The target is a bacterial methyltransferase FkbM domain-containing protein.

Target sequence: MKLQQIPGKILEKILSRAFQLAAWDRTSLTKIHRRNDLQHIGTEYGGWVVPINLLDAQSICYCVGCGEDISFDLGLIDKFNCHVFAFDPTPRAIKYVKNMTLKNSQYHFFEVGLWEKEDKLKFYAPKNPSHVSHSLLNLQKTDNYIELKVKRLSQMMQENGHEKIDLLKLDIEGAEYKVIDSIIEDRIDIRIICVEFDECFNPIDNRYKTRVRSSVNNLLVNGYTMVYSQGKGNYTFVRTSRWQK

Starting binder: GRKELEELLKEFKRARKAFRDALDFLEALQEVVDETLVRAKKAIKEEDLRESGEEFYEAAEIDEKEIKEIYKETQEYLKLTEEIIKELEKELS

All structures and binding outcomes here come from computation, not from experiment.

Q: What does I70Q, in the binder's second helix, do?

A: It is predicted to strengthen binding. Isoleucine rests against target W24, whereas glutamine finds no lasting partner in this model, so the contacts don't explain the gain. This variant becomes the baseline.

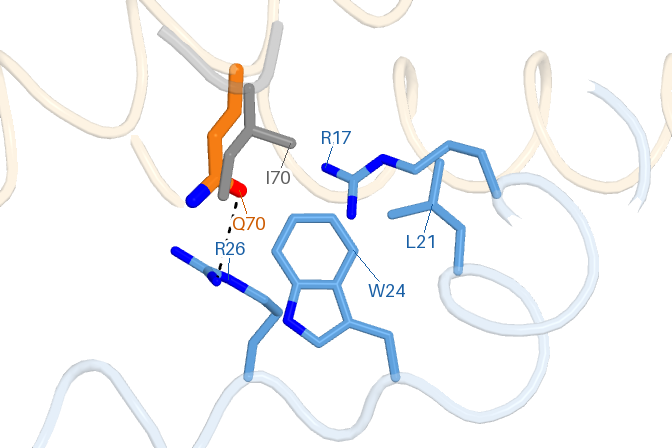
I70Q near target R17, L21 and W24, with the old side chain gray, the new one orange and target residues blue. These views use one predicted model apiece and draw its polar contacts as dashes; the text follows the consensus of the predictions, so the two can differ.

Q: What about F19Y, in the first helix?

A: Predicted affinity is lower. The ring still meets target I14, R17, A18 and L21 and adds backbone hydrogen bonds to I14 and A18, but binder L26 loses target W24. Burying a hydroxyl may cost more than those bonds repay.

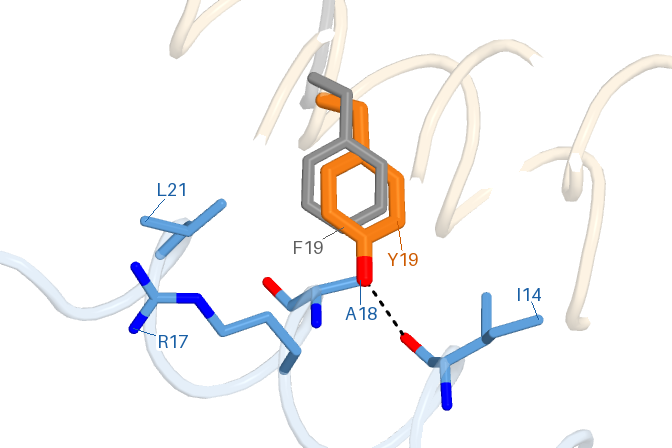
F19Y among target I14, R17, A18 and L21.

Q: How does F19Y+A28Q+V32H fare?

A: It is a poorer predicted binder. Tyrosine behaves as before, and glutamine hydrogen-bonds to target T210 and the N206 backbone. Histidine keeps target T210 but gives up valine's packing against R213 and S214. The new polar bonds apparently don't offset the losses.

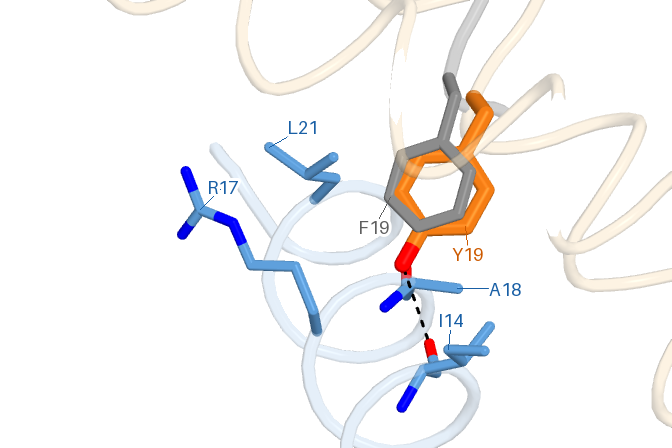
F19Y, from this variant, with target I14, R17, A18 and L21.

Q: What happens with D48E+I84T, toward opposite ends of the second helix?

A: The pair is expected to hurt. Glutamate reaches target W243 and the Q244 backbone, while threonine only grazes target I6 and L11, where isoleucine sits snugly. The lost hydrophobic packing is a plausible cause.

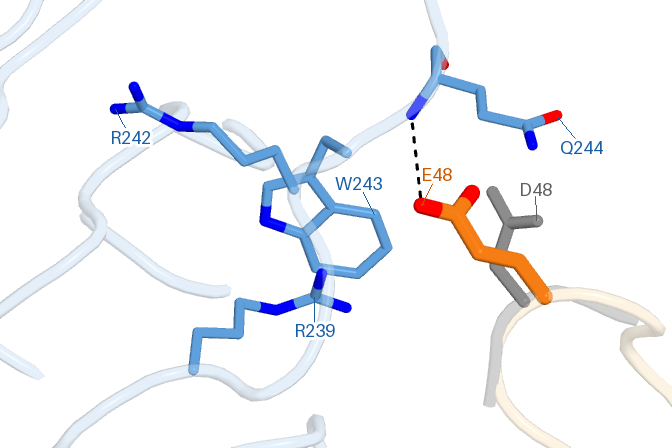
D48E beside target R242, W243 and Q244.

Q: And F12Y+S52Q, one in each helix?

A: This is predicted to impair binding. Tyrosine keeps target L11, I14 and L15 and hydrogen-bonds to the L11 backbone. Glutamine bonds to the backbone of target G223, which serine only brushes, and binder F56 loses target N217. A hydroxyl in a greasy patch or bulk at position 52 could be responsible.

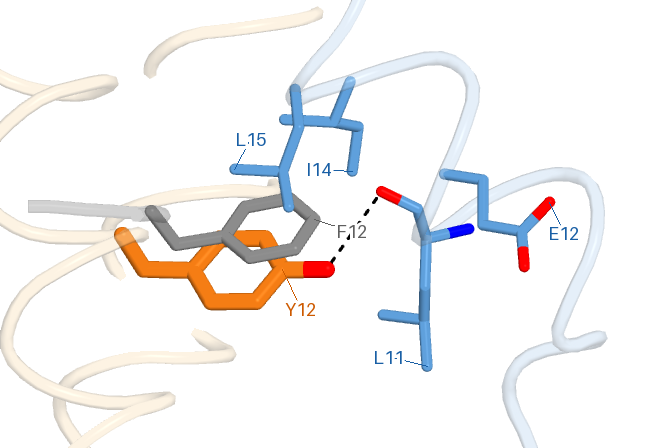
F12Y with target L11, I14 and L15.

Q: What does L29F do in the first helix?

A: It is predicted to weaken binding. Like leucine, the ring contacts only target R213, while binder L26 and D48 lose target W24 and Q244, respectively. In these surroundings, the extra bulk seems to disturb the fit without finding new partners.

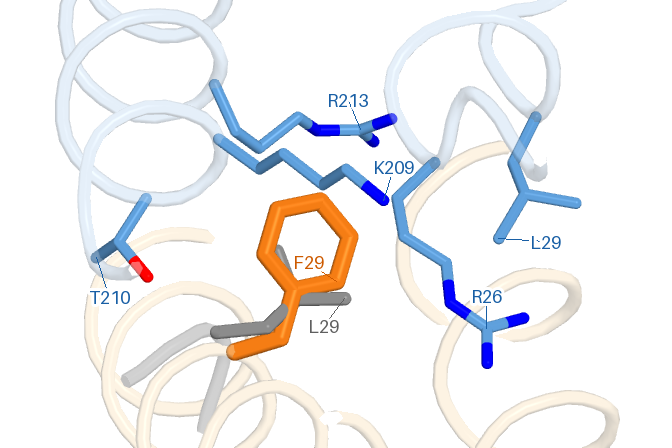
L29F near target R26, K209, T210 and R213.

Q: How about A28G+F56T+A59Y?

A: Predicted affinity is higher, and all three join the baseline. Glycine loosens alanine's contact with target T210. Threonine keeps target V221 but drops the ring's contacts with N217 and L220, and binder R39 now reaches that valine too. Tyrosine skims target K31, where alanine has no steady partner. Relief of crowding at position 56 is possible, but no mutation is isolated.

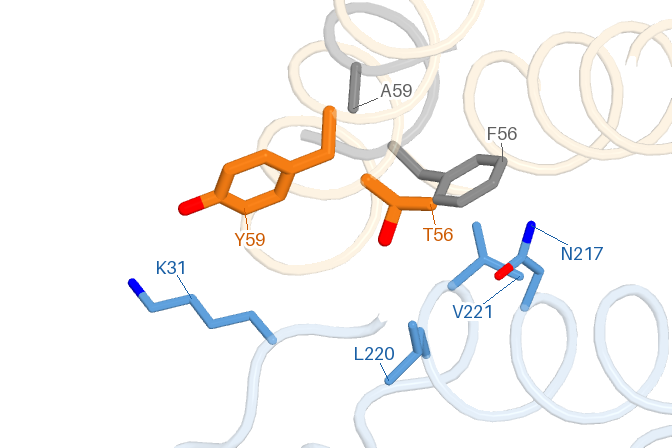
F56T+A59Y with target K31, N217, L220 and V221.

Q: What follows from F25D+D48Q?

A: The pair is predicted to improve binding and is carried forward. In the first helix, phenylalanine lies against target R26, K209 and T210; aspartate instead forms salt bridges with R26 and K209. Glutamine retains target Q244 and adds W243, while binder E31 pairs with target R207. Matching this basic patch with acids probably contributes.

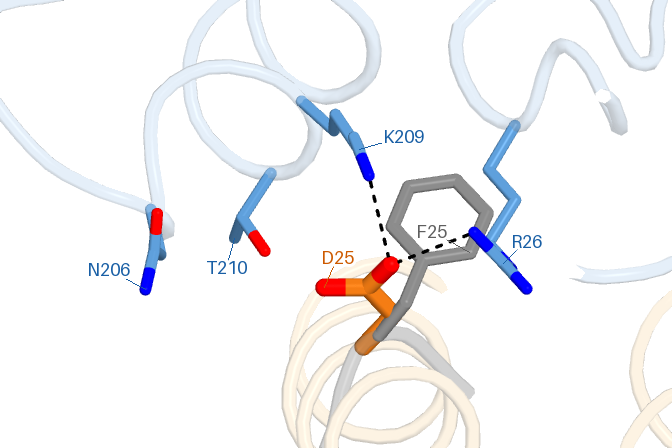
F25D beside target R26, K209 and T210.

Q: What is the effect of A22H, in the first helix?

A: It is expected to hurt. Histidine adds target W24 to alanine's contact with L21, but binder D24 and D25 lose their salt bridges to target R207 and R26, respectively. A larger residue here may displace neighbouring charge pairs.

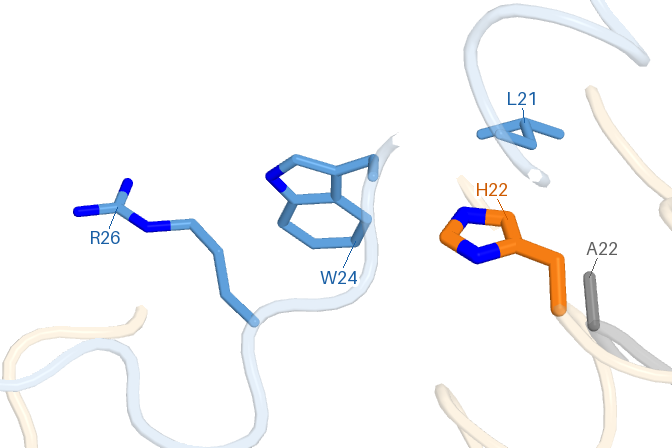
A22H with target L21, W24 and R26.

Q: What if Q70I restores the starting residue?

A: Predicted affinity is about the same, so glutamine stays. In the current baseline it hydrogen-bonds to target R17, and isoleucine trades that for packing against target W24. The two interactions seem comparable in this setting.

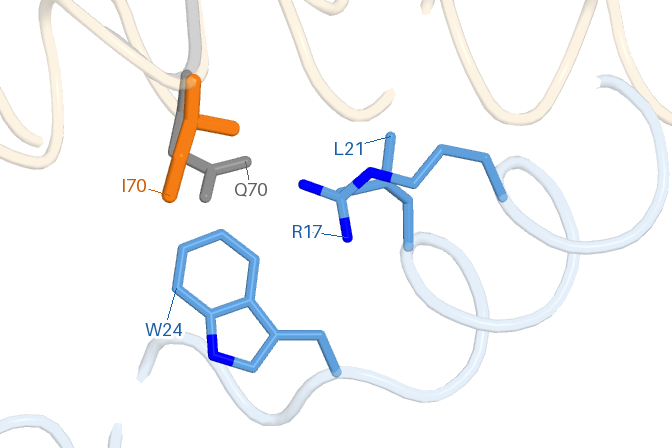
Q70I near target R17, L21 and W24.

Q: How does S52L+Q70W, in the second helix, compare?

A: It makes a poorer predicted binder. Serine now hydrogen-bonds to the target backbone at V221 and G223; leucine's side chain cannot, and leans on G223 and T225 instead. Tryptophan exchanges target R17 for W24, and binder E46 loses its salt bridge to target R187. The lost polar contacts may outweigh the new packing.

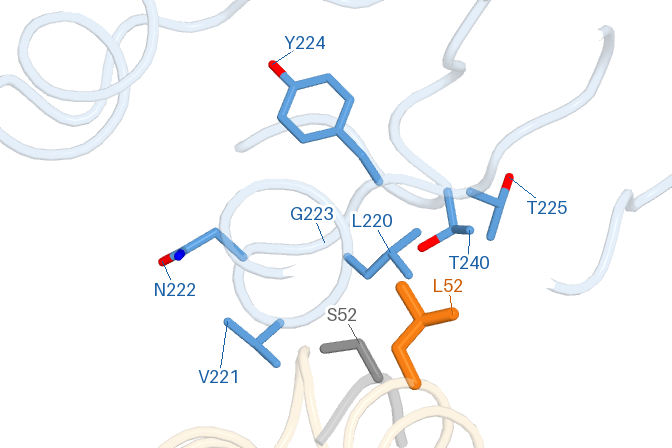
S52L beside target V221, G223 and T225.

Q: Where does V32I+T56F leave the design?

A: Predicted affinity is far lower. Isoleucine keeps target T210 and R213 but loses S214. Phenylalanine regains its earlier packing at the expense of threonine's hydrogen bond to the target L220 backbone, and binder R39 leaves target V221. Both sites may have little spare room, though their effects can't be separated.

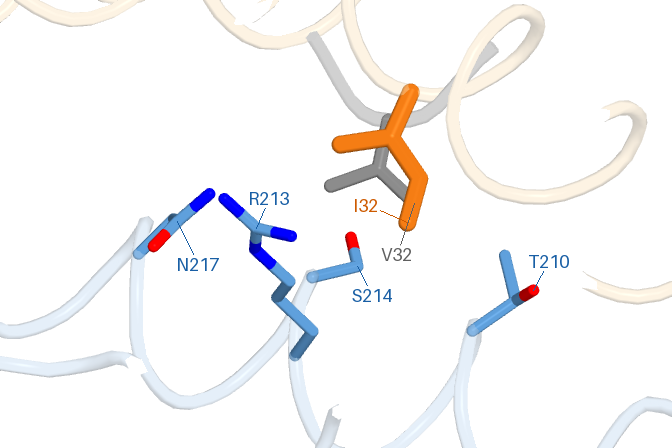
V32I with target T210, R213 and S214.

Q: And S52L+T74Y?

A: This is predicted to weaken binding greatly. Where threonine hardly reaches target L21, tyrosine packs against it and hydrogen-bonds to target R17. But leucine again forfeits serine's backbone bonds, and binder E46 and Q48 lose target R187 and Q244, respectively. The repeated pattern casts suspicion on S52L without clearing T74Y.

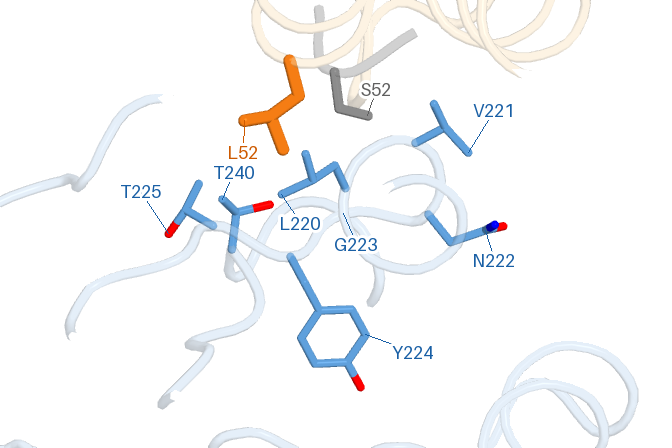
S52L near target V221, G223, T225 and T240.

Q: What does A22Y+E73D do?

A: It is predicted to impair binding. Tyrosine extends beyond target L21 to W24 and R26, while binder D25 and L29 lose their packing against that arginine. In the second helix, aspartate drops glutamate's salt bridge to target R17, presumably because it is too short.

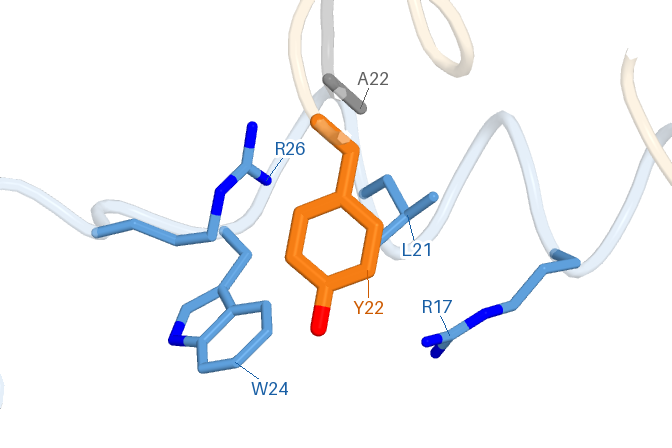
A22Y beside target L21, W24 and R26.

Q: How does L29F fare on the present baseline?

A: It is a better predicted binder and is kept. Leucine touches target R26 and R213; the ring also covers K209 and T210, and binder Y59 gains target T30 and L220. Some contacts go, including binder D24's salt bridge to target R207. The same mutation was expected to hurt earlier, so perhaps the nearby F25D and A28G have made room.

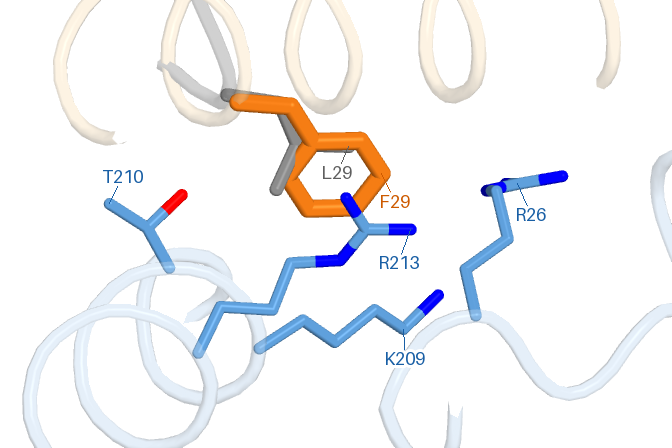
L29F among target R26, K209, T210 and R213.

Q: What comes of F19I+E35D, both in the first helix?

A: Predicted affinity is lower. Isoleucine keeps target A18 but loses I14, R17 and L21, and aspartate lacks glutamate's hydrogen bond to target S214. Each replacement seems to have too little reach.

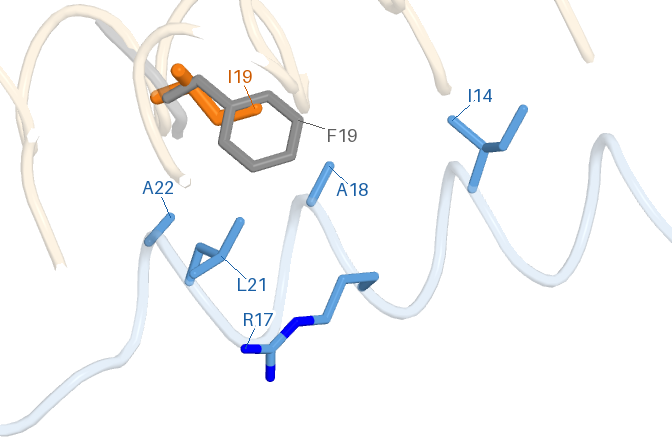
F19I with target I14, R17, A18 and L21.

Q: What about D63Q, midway along the second helix?

A: Predicted binding is essentially unchanged, and the baseline stands. A salt bridge to target R213 gives way to a glancing contact, suggesting that this charge pair adds little.

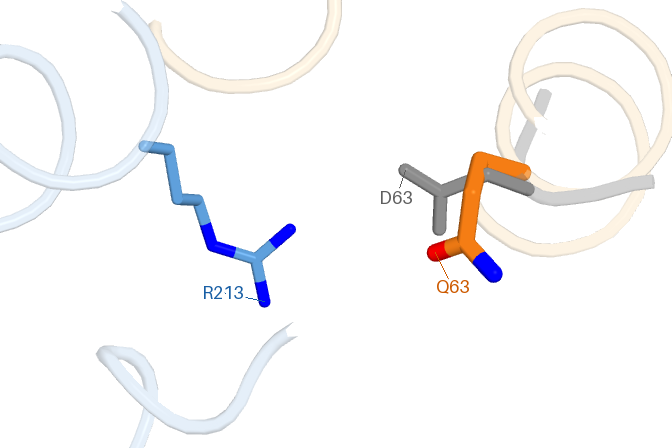
D63Q beside target R213.

Q: What does E87L do near the binder's C-terminus?

A: It leaves predicted affinity about level and is not adopted. Glutamate touches target M1, and leucine adds K2 and L3, but binder I84 loses target I6. The gain and loss may cancel.

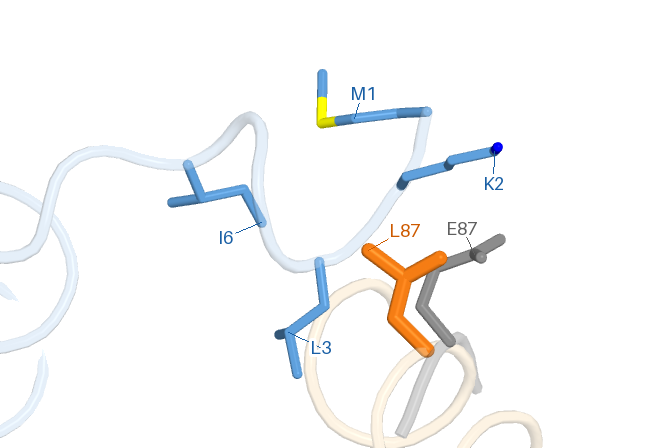
E87L near target M1, K2, L3 and I6.

The best design overall carries F25D+A28G+L29F+D48Q+F56T+A59Y+I70Q and is a far better predicted binder than the start.

Final binder: GRKELEELLKEFKRARKAFRDALDDLEGFQEVVDETLVRAKKAIKEEQLRESGEETYEYAEIDEKEIKEQYKETQEYLKLTEEIIKELEKELS

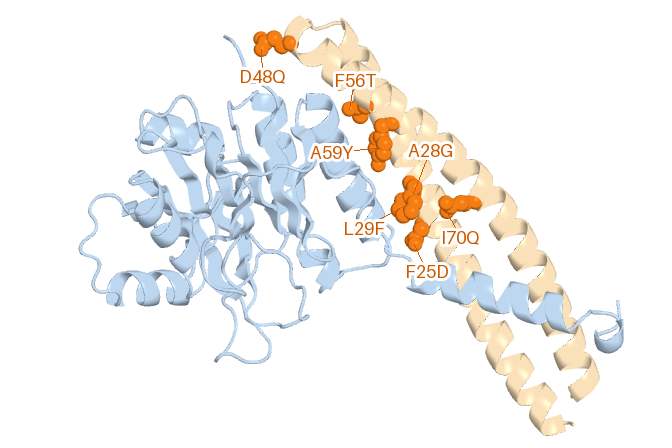
The final complex, with the target pale blue, the binder pale orange and side chains that differ from the start as orange spheres.

The predictions favor hydrophobic side chains along the target's N-terminal region: phenylalanine at binder positions 12 and 19, and isoleucine at 84. Against target R26, R207 and K209, they favor acids at binder positions 25 and 31, with phenylalanine at 29 in the design whose residues 25 and 28 are smaller. Along target T210 to G223, they favor compact residues: valine at binder position 32, and serine at 52 and threonine at 56 to hydrogen-bond with the backbone. Glutamates at binder positions 35 and 73 reach partners that aspartates miss, while 63, 70 and 87 tolerate some change.

The predictions disfavor tyrosine at binder positions 12 and 19, smaller residues at 19 and 84, and extra bulk at 22, 32, 52 and 56, though much of that evidence comes from combined mutations. A new contact is expected to help only if it outweighs those it displaces.